# Shaping a nanobody against an archaeal cupin

The target is a cupin domain-containing protein from Archaea, and the binder is a nanobody of 118 residues.

Target sequence: MLKIERYPDLEEAFDENMVKDLDHVLIRHSYGKGRHILPHVHPKDDEYVIASRGHFRISSGGIEAEFDLDGTEVVVIYYPAGRDHGLEVLGEKLDYFVMRKPS

Starting nanobody: QVQLQESGGGLVQAGGSLRLSCAGSGRTSSIASVAWFRQAPGKEREFVSSIFLSLGLAVYRDSVKGRFTIARDNAANAVYLQMNSLKPEDTAVYYCAAQDGYTGTAYWGQGTQVTVSS

Predicted starting complex, target first:
């Protein structure tokens, strides 16, 4: 299921289950206003989007959610394998991380 | 492409400390994270700690939080694991692993023995 969780900082947001199997890829993305990542799927990989600052909208399976983060908390958005997901940058800049790992 | 060498293992009494080092050589510029795993005789290898190099972000197995610290040593192109308040159950061969941030490829060291006597 699509899952959205909030944490006080990155240390709380990353747990051993995300990294313990050493089968993940962690990528930093940095995009400017208007960047639109159209909905797409990863059939065999789970994906976590981890963000703490920026204004953006996600879309997945007909659900949209908007975030305007000021750095006081970390949001983790979980997309299970096969779940479509997209993202649009609404603010001036969004820096975030994507962790992808086999399901 | 990437070679890892662990050092710093040994025999120590319970309550003592050891510092393990994982030195990297070769094409290390694309390595995004380094992790420590351990394996005791007859048990499966288990995660201990990892660090995301660009973030300096560390993750720990619950049973070692507060006792172990993972950190980058840029001067030595290495990652270390400071192990304090060691317990007999920490006895294991400790392995470091480096993961390429682009491909996900993991490179493993040969391991270093840590023995904690009671």
């Amino acid at each position: 299921m699509l899952k959205i969780e909030r944490y006080p900082d990155l240390e709380e947001a990353f747990d051993e289950n995300m990294v313990k199997d050493l089968d993940h890829v962690l990528i930093r993305h940095s995009y400017g206003k208007g960047r639109h990542i159209l909905p797409h799927v990863h059939p065999k990989d789970d994906e976590y989007v981890i963000a703490s600052r920026g204004h953006f909208r996600i879309s997945s399976g007909g659900i949209e959610a908007e975030f305007d983060l000021d750095g006081t908390e970390v949001v983790v958005i979980y997309y299970p394998a096969g779940r479509d997901h997209g993202l649009e940058v609404l603010g001036e800049k969004l820096d975030y991380f994507v962790m992808r790992k086999p399901s | 492409q990437v070679q890892l060498q662990e050092s710093g293992g040994g025999l120590v009494q319970a309550g003592g400390s050891l510092r393990l080092s994982c030195a990297g050589s070769g094409r290390t510029s694309s390595i995004a994270s380094v992790a420590w795993f351990r394996q005791a005789p007859g048990k499966e290898r288990e995660f201990v700690s990892s660090i995301f190099l660009s973030l300096g972000l560390a993750v720990y197995r619950d049973s070692v939080k507060g006792r172990f610290t993972i950190a980058r040593d840029n001067a030595a192109n290495a990652v270390y694991l400071q192990m304090n308040s060691l317990k007999p159950e920490d006895t294991a061969v400790y392995y470091c692993a480096a993961q390429d941030g682009y491909t996900g490829t993991a490179y493993w060291g040969q391991g270093t023995q840590v023995t904690v006597s009671s």

The site runs from target L10 to R28, through short helices, loops and a strand, and includes F97 and M99 on another strand. Numbering is sequential along each chain, with no antibody scheme, and all mutations are in the nanobody. Every structure and outcome here is computed, and none is measured. Each candidate is built on and compared with the baseline, the best design so far.

1. What do F52A in CDR2 and T103Y in CDR3 do to the starting design? The candidate ranks worse. Neither version settles into a reliable position on the target, so there are no contacts to explain why.

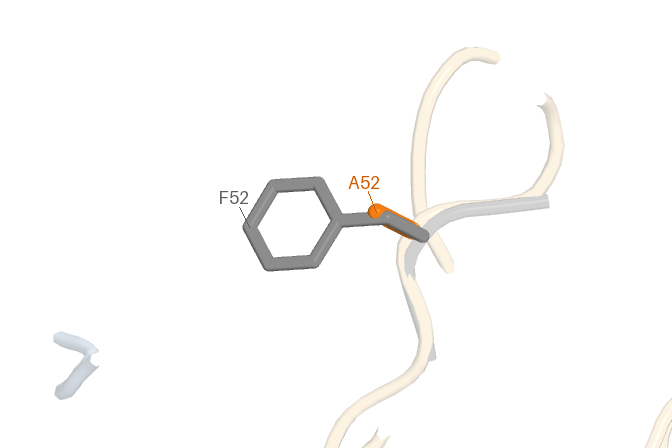
F52A, with the old binder laid onto the new pose and no target residue near enough to draw; close-ups show old side chains in gray, new ones in orange and target residues in blue. In every panel, a dashed line is a polar contact in that particular model; the text goes by what most predictions agree on, which may be fewer bonds.

2. How does S50N in CDR2 fare? Predicted binding is far stronger. The nanobody now has a defined pose, with N50 resting against target V19. Asparagine reaches farther than serine and may fill the space better, though that contact hardly explains so large a gain. S50N enters the baseline.

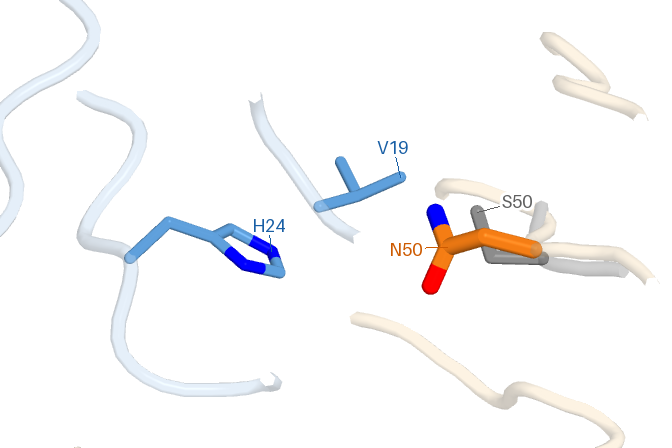
S50N with target V19 and H24.

3. What happens with S33Q in CDR1 and L57I in CDR2? Computed binding drops sharply. S33 only grazes target H24, whereas Q33 hydrogen-bonds to it and meets L22. But binder Q99 loses its own bond to H24, so the new glutamine may simply displace it. I57 keeps target L10 and F14 while giving up E11. Elsewhere, binder A106 leaves target L22, and the D62 backbone loses its hydrogen bond to target E16.

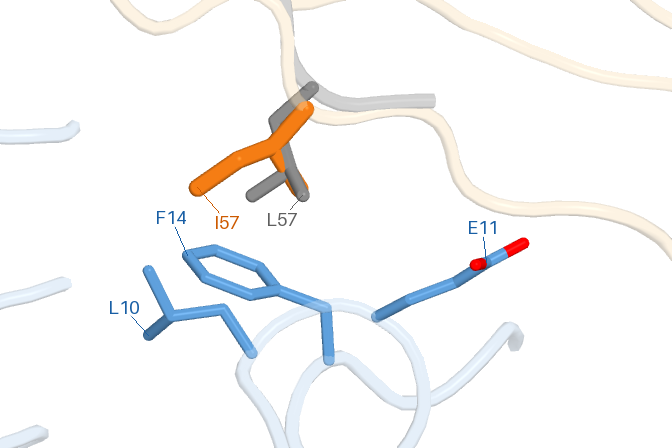
L57I with target L10, E11 and F14.

4. What about S33N, S54W and L57W together? Predicted affinity is about the same. N33 hydrogen-bonds to target H24. W54 reaches target L26, R28 and F97, where serine had no lasting contact, and W57 keeps leucine's partners while bonding to the target L10 backbone. However, binder F52 and V59 lose target F14, and A106 loses L22. The gains and losses appear to cancel.

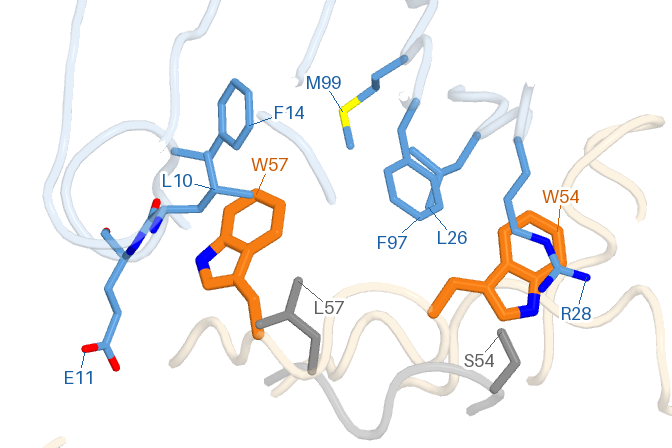
L57W and S54W with target L10, E11, F14, L26, R28, F97 and M99.

5. How does the nanobody respond to F52M, L55T and A106M? It ranks far worse and docks differently. F52 had nestled among target F14, V19, H24, L26 and M99, but M52 merely brushes H40. T55 loses leucine's hold on target F97, and position 106 in CDR3 moves from target L22 to H36 and L38. Giving up the ring and the leucine may weaken the original hydrophobic fit, though the three mutations cannot be separated.

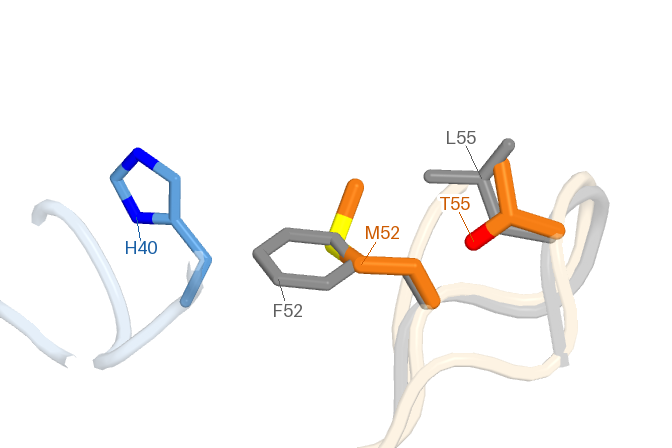
F52M and L55T with target H40, the old binder laid onto the new pose.

6. What comes of S33N with Y102G and G104P in CDR3? Predicted affinity is higher. P104 sits against target D23, where glycine had no stable partner. N33 lightly touches target L22 and H24, and position 102 has no steady contact before or after. Proline restricts the backbone while glycine frees it, so the loop may take a more suitable shape. All three join the baseline, with the credit shared.

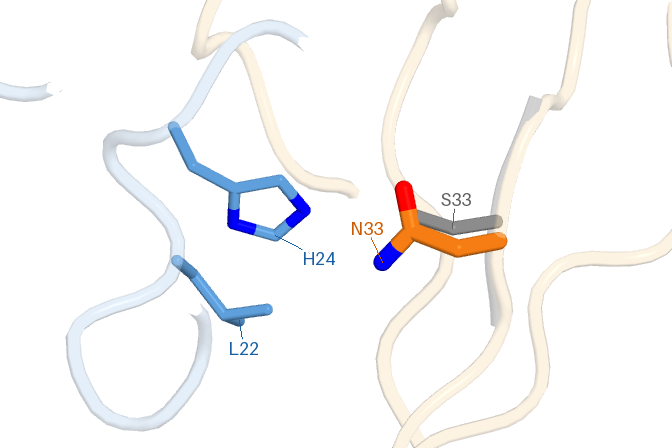
S33N with target L22 and H24.

7. How do S54W and the CDR3 mutation G101Y work as a pair? Predicted binding is much weaker. Both replace small residues that had no steady contact: W54 meets target R28 and F97, and Y101 meets L26 and R28. Binder V59 loses target F14. The two large side chains may be competing for the surface around R28.

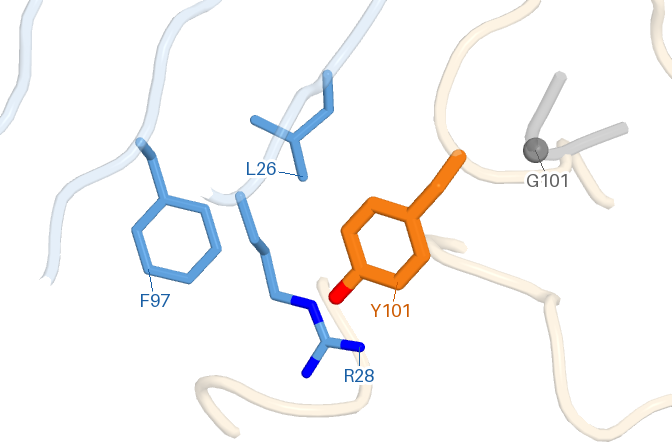
G101Y with target L26, R28 and F97.

8. What is the effect of F52I, S54W and L57W? Computed binding goes down a long way. I52 keeps target F14 and L26 but loses V19, H24 and M99, which suggests that a short, branched side chain cannot cover what the flat ring did. W54 spreads over target L26, I27, R28 and F97, and W57 keeps leucine's partners. Binder V59 also loses target F14, and the D62 bond to target E16 disappears.

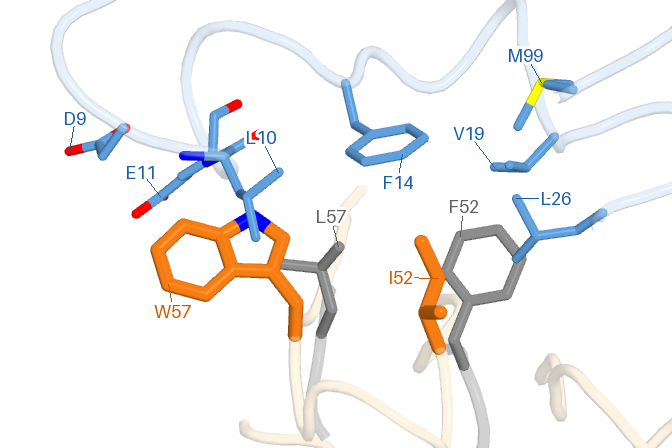
F52I and L57W with target L10, E11, F14, V19, L26 and M99.

9. What if V59I in CDR2 accompanies S54W and G101Y? The candidate ranks worse. I59 adds target D15 to valine's F14, E16 and V19. W54 touches target R28, Y101 touches L26, and binder G102 forms a backbone hydrogen bond with L26, but binder F52 loses target H24. The drop is smaller than for candidate 7, so isoleucine seems to soften the pair's cost.

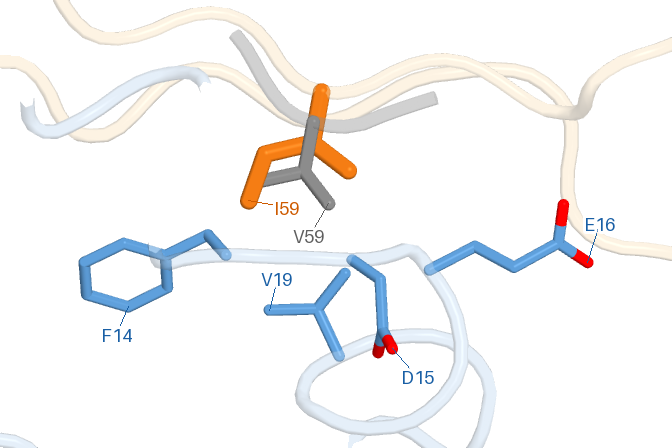
V59I with target F14, D15, E16 and V19.

10. Where do F52I and S54W lead with L57 left in place? Predicted affinity is far lower. I52 retains only target F14, while W54 lies against R28 and F97. Binder N33 gains a hydrogen bond to target H24, but V59 loses target F14 and E16, and D62 loses its bond to E16. Candidate 8 therefore does not need W57 to fall so far.

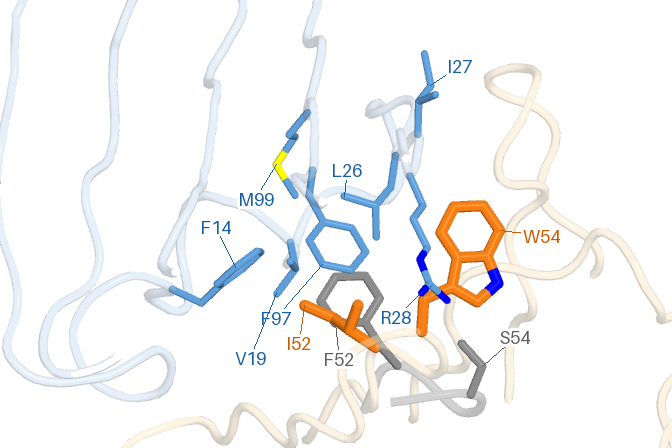
F52I and S54W with target F14, V19, L26, R28, F97 and M99.

11. What does L57W do alone? It is predicted to be very harmful. The tryptophan keeps target L10 and F14 but trades E11 for F97. Binder F52 loses target H24, and the D62 bond to target E16 breaks. In this setting, the larger side chain seems to shift CDR2 at its neighbours' expense.

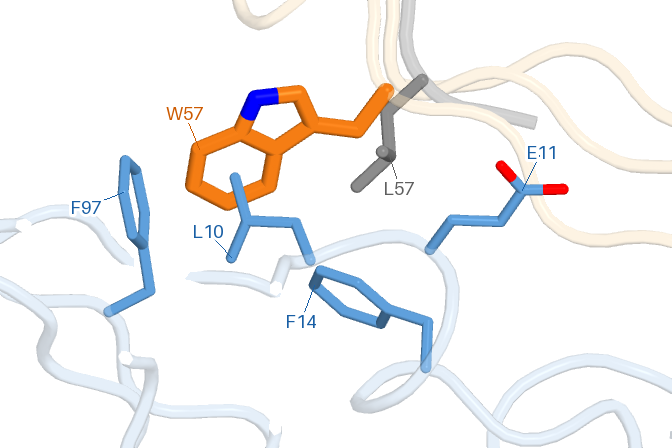
L57W with target L10, E11, F14 and F97.

12. How do F52Y and L57F perform? This candidate ranks far below the baseline. Y52 hydrogen-bonds to target H24 and keeps L26, but loses F14, V19 and M99. Its hydroxyl may pull the ring away from that hydrophobic surface. F57 loses target E11, binder N50 leaves target V19, and V59 leaves E16. A new salt bridge from binder R61 to target E16 does not make up the difference.

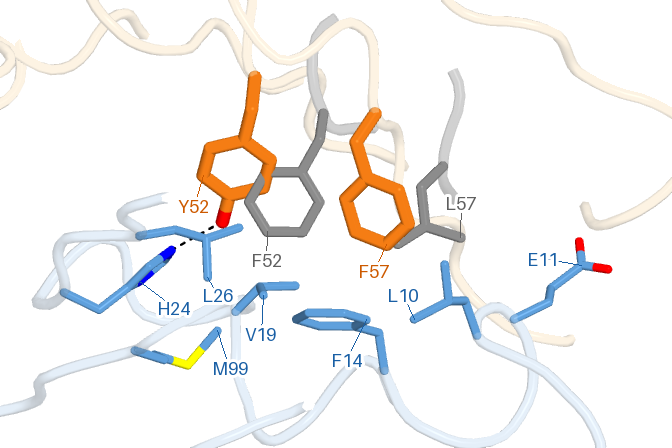
F52Y and L57F with target L10, E11, F14, V19, H24, L26 and M99.

13. What happens when L57W is paired with G101Y? Computed binding goes up. Y101 lies across target L26, I27, R28 and F97, where glycine had no side chain to offer, and W57 holds L10, E11 and F14 as leucine did. Binder A32, S54 and L55 gain target L26, F97 and L10, respectively. F52 keeps target H24 but loses F14, F37 loses K20, and Q99 loses a bond to the H24 backbone. Comparison with candidate 11 shows that G101Y turns the result around when W57 is present, perhaps by bracing the strand side of the site. Both mutations are carried forward.

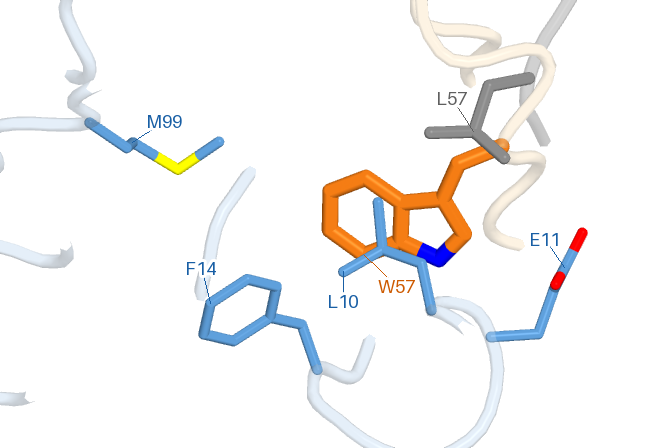
L57W with target L10, E11, F14 and M99.

14. How do S54W and L55M affect this baseline? Predicted binding is weaker. W54 adds target L26 to serine's contact with F97, but M55 loses both of those and keeps only L10. Binder Y101 also loses target F97, and F52 loses H24. The tryptophan appears to take over surface that its neighbours already covered.

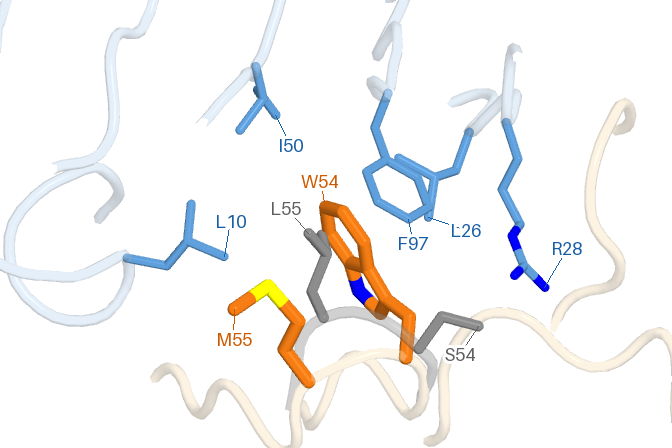
S54W and L55M with target L10, L26, R28, I50 and F97.

15. What follows from Y101K and P104Q? The candidate ranks far worse, and its pose becomes uncertain. Y101 had covered target L26 through R28 and F97, while P104 had rested on D23 and V25. Lysine replaces a broad ring with a positive charge near target R28, and glutamine removes proline's rigidity. Either could unsettle CDR3.

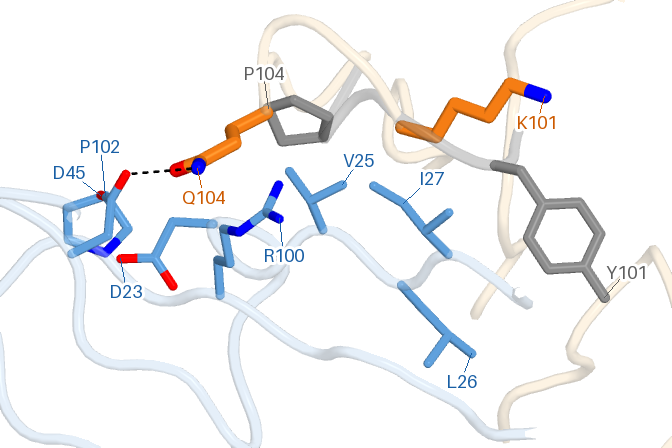
Y101K and P104Q with target D23, V25, L26 and I27.

16. What do S54W and V59I do together? Predicted affinity is lower. I59 meets the same target D15, E16 and V19 as valine, while position 54 moves from target F97 to R28. Binder F37 regains target K20, but F52 loses H24 and D62 loses its bond to E16. The added bulk seems to disturb the fit while covering little new surface.

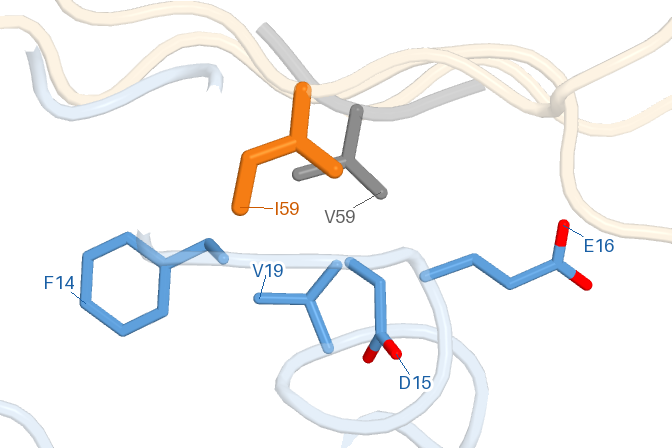
V59I with target F14, D15, E16 and V19.

17. And S54W by itself? Computed binding falls steeply. W54 keeps target F97 and adds R28, and binder F37 regains target K20, but F52 again loses H24. With binder Y101 already on R28 and F97, crowding is a plausible cause. Candidate 16 falls less, which again suggests that V59I offsets some of the cost.

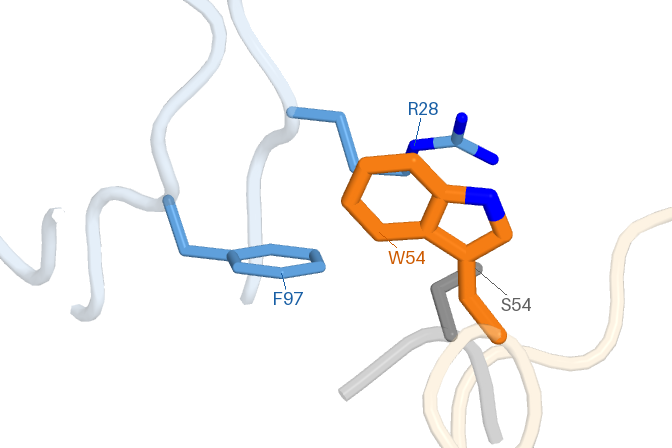
S54W with target R28 and F97.

The best design overall is candidate 13, carrying S33N, S50N, L57W, G101Y, Y102G and G104P. It ranks far better than the start, and its predicted interface is moderately confident.

Final nanobody: QVQLQESGGGLVQAGGSLRLSCAGSGRTSSIANVAWFRQAPGKEREFVSNIFLSLGWAVYRDSVKGRFTIARDNAANAVYLQMNSLKPEDTAVYYCAAQDYGTPTAYWGQGTQVTVSS

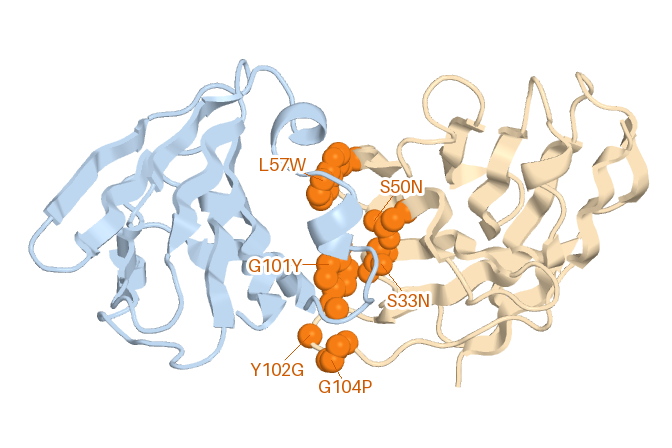
The final complex, with the target in pale blue, the binder in pale orange and side chains that differ from the start as orange spheres.

The predictions favor a largely hydrophobic CDR2 face, with asparagine at 50 beside target V19. Phenylalanine at 52 spans target V19, H24, L26 and M99, and every candidate that replaces it ranks worse, though always with other mutations present. Leucine at 55 bridges target L10, L26 and F97, and valine at 59 suffices for D15, E16 and V19. Tryptophan at 57 covers the target's L10 to F14 stretch, but is favored only alongside Y101.

In CDR3, the favored arrangement has Q99 hydrogen-bonding to target H24 and the L22 backbone, an aromatic ring at 101 over L26, I27, R28 and F97, G102 bonding backbone to backbone with L26, and proline at 104 against D23 and V25. From the framework, binder F37 and W108 flank target L22, F47 covers E16, V19 and K20, and the D62 backbone bonds to E16 despite their like charges.

The predictions argue against tryptophan at 54, which never improves on a baseline, and against replacing Y101 and P104 together with flexible polar residues. Above all, they disfavor bulk that gains contacts of its own while pulling binder F52 away from target H24.